Substitutions in a minibinder against a halobacterial sugar metabolism cluster protein

The starting design is a helical minibinder of 91 residues that rests on the strands and neighboring loops of a sugar metabolism cluster protein from Halobacteria. All structures and binding effects described here are computed, and none is measured.

Target sequence, possibly a single domain: MAVTKTLPKGWQLRHKQQYRDSFIERDYTRIAYSDGDRTIYINDIQKPNSFEGWRFLVRVQGTDNRQLGITEDLSEAETIAREYMRE

Starting binder sequence: MSLAFLHYLLWKTYMENPQEFPKLAKEILEDFIEEYKNSSPSLVDKLKTAVKKADEVSKKGKTKEEFLNAYNLVFDAVDSVEDYEKEKANQ

Computed backbone of the complex, before any changes:
Amino acid sequence: MAVTKTLPKGWQLRHKQQYRDSFIERDYTRIAYSDGDRTIYINDIQKPNSFEGWRFLVRVQGTDNRQLGITEDLSEAETIAREYMRE
Amino acid sequence: MSLAFLHYLLWKTYMENPQEFPKLAKEILEDFIEEYKNSSPSLVDKLKTAVKKADEVSKKGKTKEEFLNAYNLVFDAVDSVEDYEKEKANQ
């Protein structure tokens, strides 16, 4: 998946992983981007053993501390993150 | 218990019962400190910093911003445990 073609200036990918987690019995996604002073997290908040409801939480930590959004799709979560990175 | 489940649990506790969040977070992180004490000094330092923050907020926390800041430090520490485990598995 060619998901991070270009990040806004100053931002870099800290990690981006997706793997099957046997304890929650579904795929889990963990993504972080950082500019050195702030980190944006995209993490799966889906209830264990469920594929219903909201799935991705987008948060920023560091010199800014906010919830940026909750989305059903990873692509929406990535869009929220990129929009935040552009200010 | 997996790190994916811990993220869900910490988020759920923070959202549903924020007064209990610092206590739960402290217990989880103290277990990680004991587990990794001989493995990664930098990870242990990060875990200890988050425990200190959770303890401060548990005792003196008043505002949503203080609890959010504690949650973010705790999350970053747990995320760093995941990074350590993934790097170890990859040699």

On the binder's helix 1, A4, F5, H7, Y8 and W11 lie against the target, while S2 in the preceding loop hydrogen-bonds to target D21. Helix 4 presents a more polar face, where binder D79 and D83 form salt bridges with target arginines. Each design below modifies the running best, initially the starting design, and its substitutions are carried forward only where stated.

Design 1. W11L shrinks a helix 1 tryptophan that rests against target I45, L57 and I70. The substitution greatly reduces predicted affinity. No reliable bound arrangement emerges, so the leucine's contacts are unknown. The broad indole ring probably covers this hydrophobic patch in a way that leucine cannot.

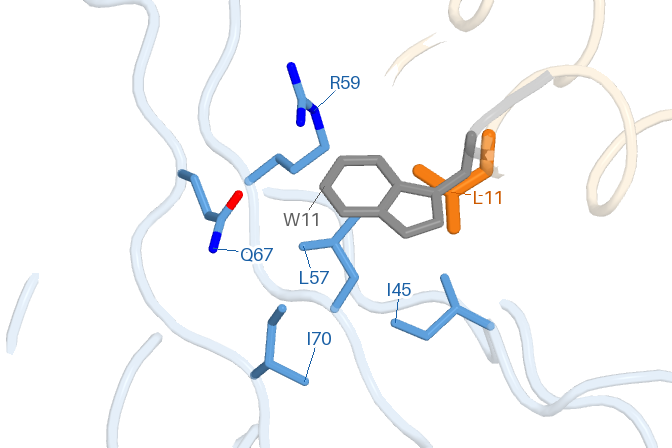
W11L near target I45, L57 and I70, with the old side chain gray, the new one orange and target residues blue. Throughout, dashed lines are the polar contacts of just the one model drawn; a bond that most other predictions lack is treated as absent in the text.

Design 2. K86L replaces a helix 4 lysine that touches target Q17. Owing to this change, the modelled complex strengthens considerably, and the design becomes the running best. The leucine lies against both H15 and Q17 of the target, and binder E82 and D83 gain hydrogen bonds to target Y28 and Y41, although some other polar contacts are lost. A nonpolar side chain likely settles onto this strand more easily than a charged one that must shed water.

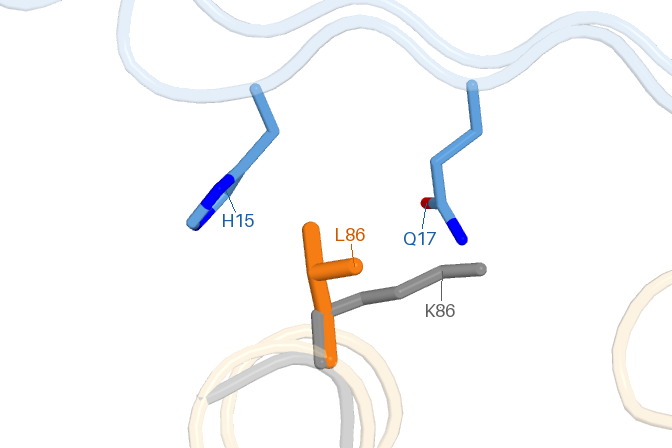
K86L beside target H15 and Q17.

Design 3. A4L enlarges a helix 1 alanine nestled among target D21, I24 and Y28. The predicted effect is strongly unfavorable for binding. Leucine keeps target Y28 and reaches Y19 but leaves D21 and I24, while binder M1 and S2 come away from target F23. The added bulk appears to displace the binder's N-terminus.

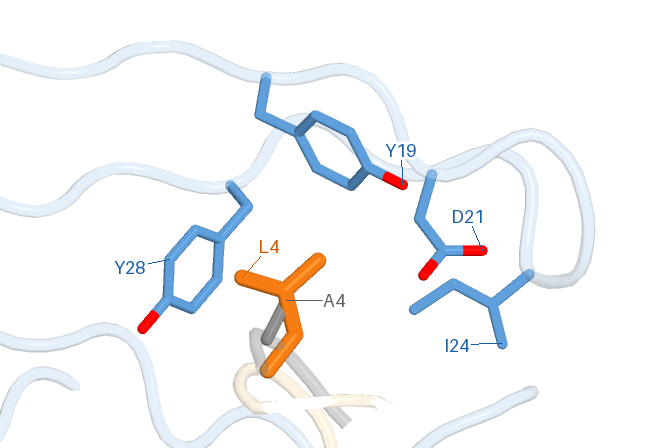
A4L among target Y19, D21, I24 and Y28.

Design 4. Y14A/E82R removes a helix 1 tyrosine with no lasting target contact and reverses the charge of a helix 4 glutamate bonded to target Y28 and R30. Binding is expected to fall far below that of the running best. The variant cannot be placed on the target with confidence. Repulsion between the new arginine and target R30 is plausible, but its share cannot be separated from that of Y14A.

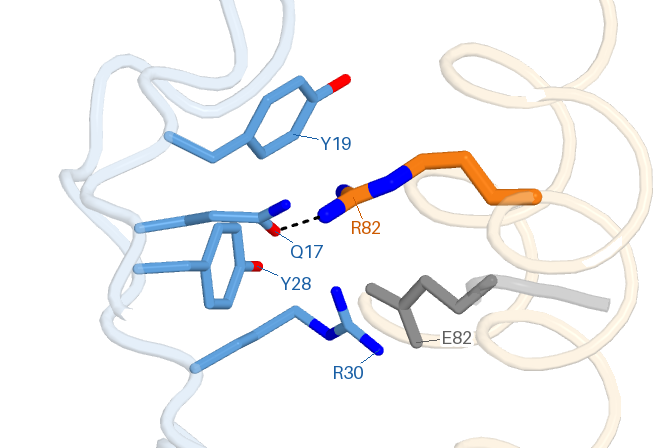
E82R with target Q17, Y19, Y28 and R30.

Design 5. A4K puts a long, positive side chain in place of the alanine next to target D21, I24 and Y28. The binder bearing it is predicted to stick much less well than the running best. Lysine forms a salt bridge with target D21 and a hydrogen bond to Y19, but binder S2 loses its bond to D21 and binder F5 leaves target I24. The new polar contacts apparently do not repay the cost of crowding.

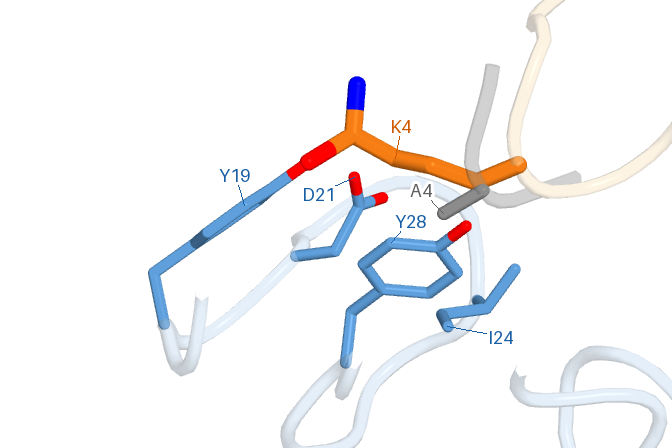
A4K among target Y19, D21, I24 and Y28.

Design 6. Y8E replaces a helix 1 tyrosine that lies along the target loop from I45 to P48. For this pairing with the target, the prediction is unfavorable. Glutamate touches target I24 and Q46 and forms a salt bridge with R26, but gives up the rest of that loop segment. The flat ring probably offers surface coverage that an ion pair does not replace.

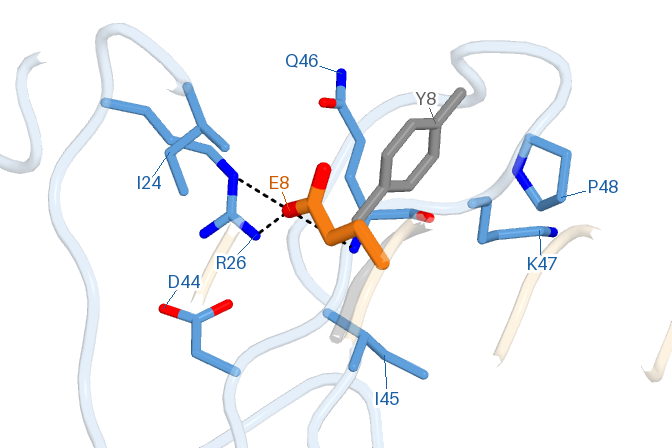
Y8E with target I24, R26 and D44 through P48.

Design 7. A4L/F5S alters neighbors on helix 1: the alanine against target D21, I24 and Y28, and the phenylalanine against target F23, I24 and P48. Together the substitutions sharply reduce predicted affinity. No dependable bound structure results. Since A4L is already very damaging alone, the cost of losing the aromatic ring remains unknown.

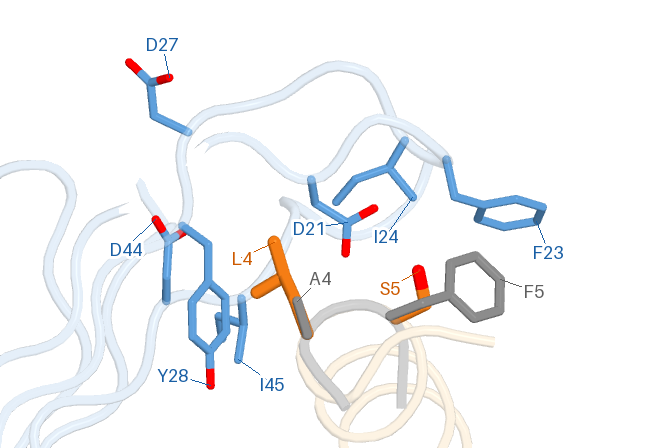
A4L/F5S near target D21, F23, I24 and Y28.

Design 8. D79M replaces a helix 4 aspartate that, in the running best, pairs with target R30 and R59, hydrogen-bonds to N43 and touches Y41. With this change, the computed complex weakens greatly. Methionine still lies against target R30 and Y41 but makes none of the polar bonds. The site seems to need a carboxylate to balance the neighboring arginines.

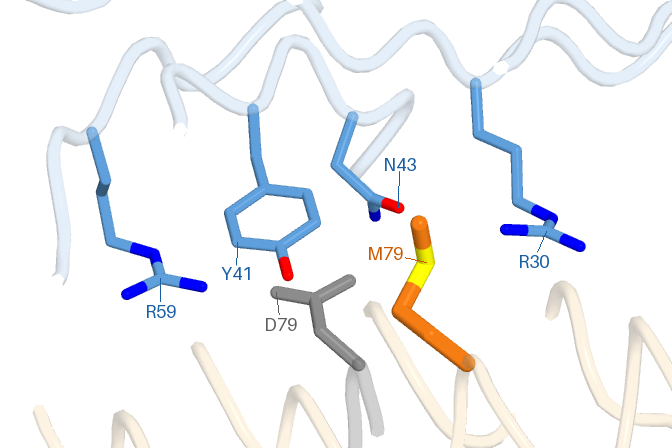
D79M with target R30, Y41, N43 and R59.

Design 9. A4M introduces a flexible, unbranched side chain where alanine meets target D21, I24 and Y28. The computed effect on binding is strongly unfavorable. Methionine trades target D21 for D44, and binder M1, S2 and F5 lose contacts with the target loop bearing F23 and I24. Leucine, lysine and methionine differ in chemistry yet fare alike, which points to size as the problem.

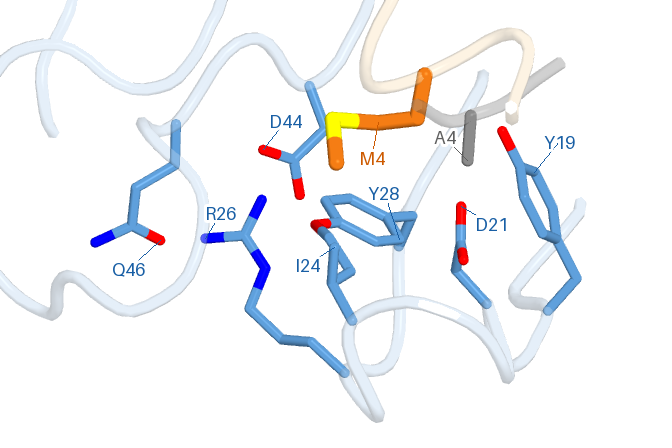
A4M near target D21, I24, Y28 and D44.

Design 10. S2V changes the N-terminal loop serine that hydrogen-bonds to target D21 and touches F23. Binding is expected to decrease relative to the running best. Valine finds no persistent partner, although the backbone of binder M1 now bonds to target D21. The serine hydroxyl probably helps hold this end of the binder in position.

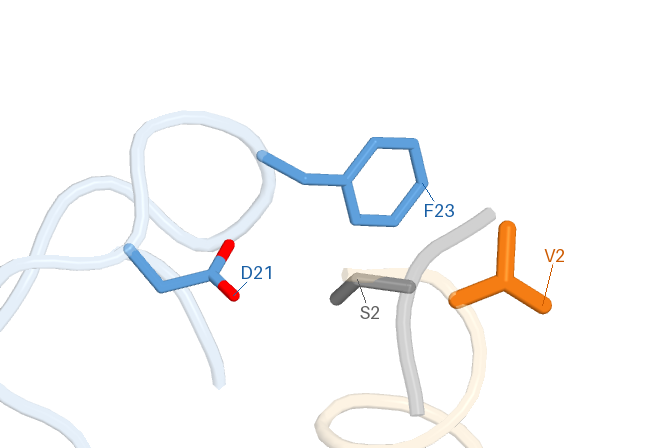
S2V beside target D21 and F23.

Design 11. H7Q replaces a helix 1 histidine that rests against target N43. This binder is predicted to hold the target better than the running best, and H7Q is carried forward with K86L. Glutamine keeps the contact and adds a hydrogen bond to target N43, plausibly because its flexible amide can align with that of asparagine. Binder Y71 and N72 also gain hydrogen bonds to target Q67 and R59, while binder D79 and E87 lose salt bridges to target R59 and R14.

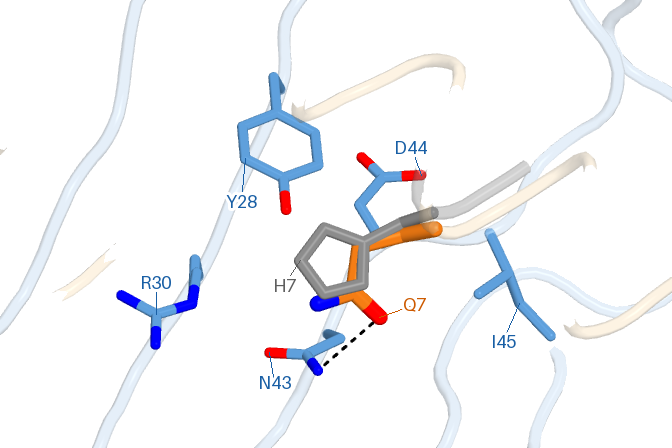
H7Q with target Y28, R30, N43, D44 and I45.

Design 12. S80D adds a negative charge on helix 4 at a serine with no regular target partner. The predicted result is highly unfavorable. Aspartate only grazes target Q61, and although binder D76 and D79 gain salt bridges to target R59, binder Q7 loses target N43 and binder Y8 loses target I45. Another acid on this already acidic face may shift the binder at the expense of helix 1.

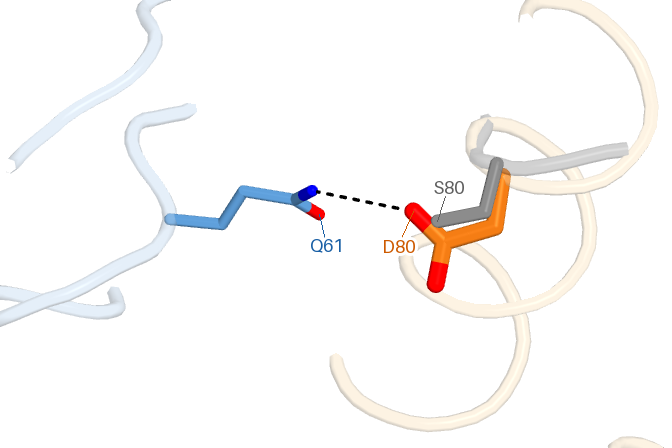
S80D beside target Q61.

Design 13. M1Y places an aromatic ring at the binder's first residue, where methionine touches target F23. The substitution reduces predicted affinity. Tyrosine touches the same residue and nothing else changes at the interface, so the contacts do not explain the loss.

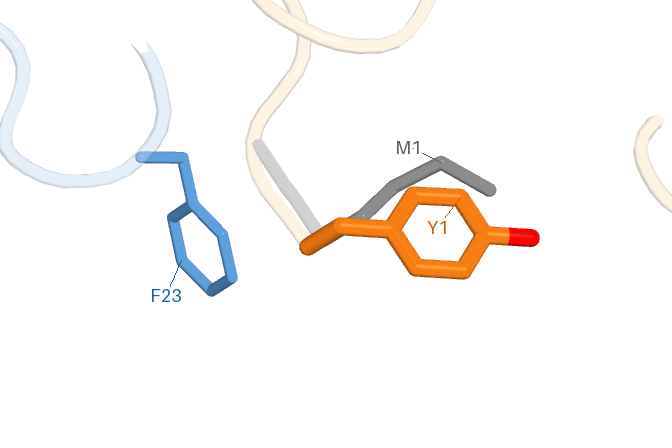
M1Y beside target F23.

Design 14. P22A/L47I changes residues on binder helices 2 and 3, neither in sustained contact with the target. Owing to the pair, the modelled complex strengthens, and both substitutions join the running best. The new residues also make no lasting target contact, but binder D79 regains its salt bridge to target R59, and binder S80 hydrogen-bonds to target Q61 as binder N72 and D76 lose bonds to those partners. Alanine favors a helix more than proline does, and isoleucine may adjust internal packing, but neither can be credited alone.

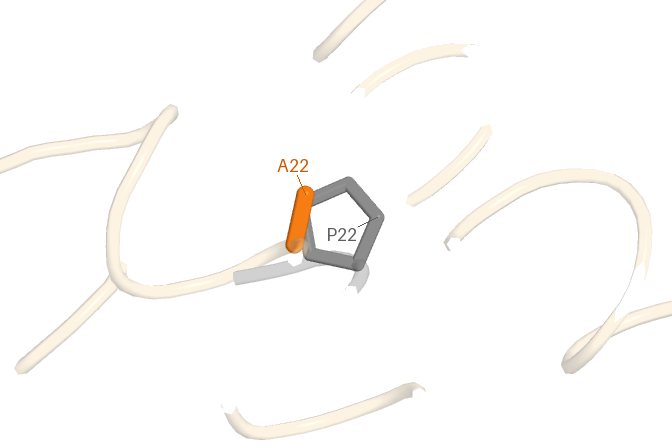
P22A, with no target residue near enough to be drawn.

Design 15. F5I/F75W replaces a helix 1 phenylalanine against target F23, I24 and P48 and a helix 4 phenylalanine now against target L57 and R59. The predicted effect is strongly unfavorable for binding. Isoleucine no longer reaches target P48, tryptophan keeps the same partners, and binder S80 and E82 lose hydrogen bonds to target Q61 and Y28. Reduced coverage at position 5, excess bulk at position 75, or both could be responsible.

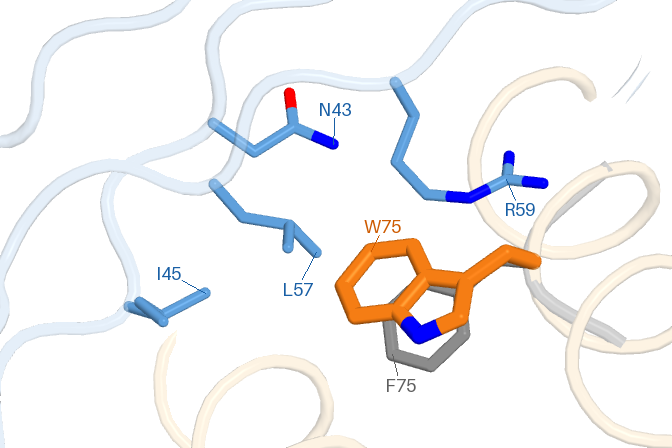
F75W with target N43, I45, L57 and R59.

Design 16. E82Y replaces the helix 4 glutamate that hydrogen-bonds to target Y28 and pairs with R30. Binding is expected to drop steeply relative to the running best. Tyrosine bonds to target Y19 and still touches R30, but both original polar bonds disappear, and binder F5 leaves target F23 and I24. The lost charge and larger ring may together unsettle the nearby start of helix 1.

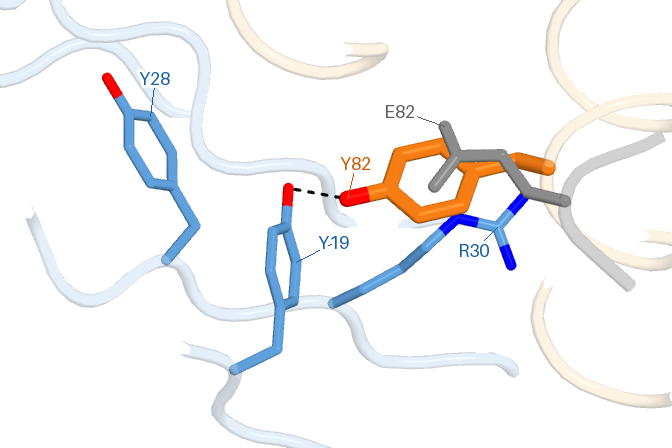
E82Y with target Y19, Y28 and R30.

Design 17. E82D shortens the same glutamate, the partner of target Y28 and R30, while keeping its charge. The binder bearing it is predicted to stick less well than the running best. Aspartate retains the salt bridge to target R30 but loses the hydrogen bond to Y28, suggesting that reach matters as well as charge.

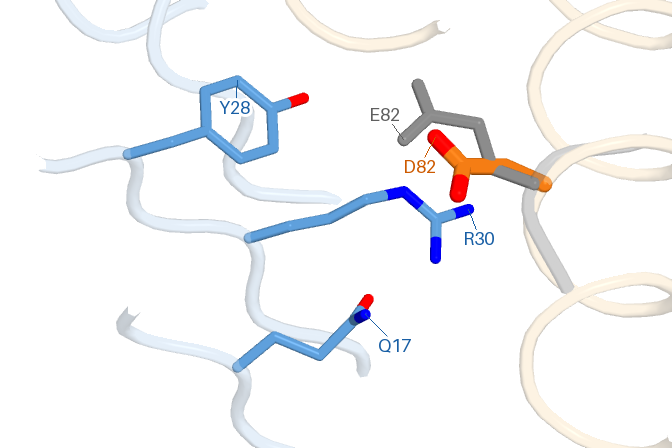
E82D with target Q17, Y28 and R30.

The best design overall is design 14, which carries H7Q/P22A/L47I/K86L. Its interface is modelled with confidence, and it is predicted to bind far better than the starting design.

Final binder sequence: MSLAFLQYLLWKTYMENPQEFAKLAKEILEDFIEEYKNSSPSLVDKIKTAVKKADEVSKKGKTKEEFLNAYNLVFDAVDSVEDYELEKANQ

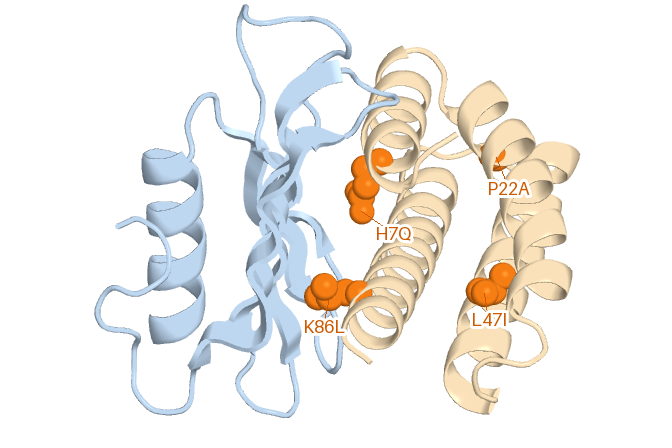
The whole final complex, with the target pale blue, the binder pale orange and the side chains that differ from the start as orange spheres.

The predictions favor a binder that combines close aromatic packing on helix 1 with well-placed acids on helix 4. On helix 1 they favor tryptophan at position 11 over target I45, L57 and I70, tyrosine at 8 along the target loop, glutamine at 7 for target N43, and a small alanine at 4. Serine at binder position 2 supplies a hydroxyl for target D21, and methionine is preferred to tyrosine at 1. Binder F5 and F75 also sit in the interface, though neither is tested alone.

On helix 4, the predictions favor aspartate at 79 between target R30 and R59, glutamate at 82 to reach both target Y28 and R30, and leucine at 86 against target H15 and Q17. Away from the interface, they favor binder A22 and I47 as a pair. They weigh against enlarging position 4, giving up the rings at 8 and 11, removing the negative charge at 79 or 82, and adding one at 80. Even a new salt bridge tends to accompany weaker predicted binding when helix 1 loses its close fit.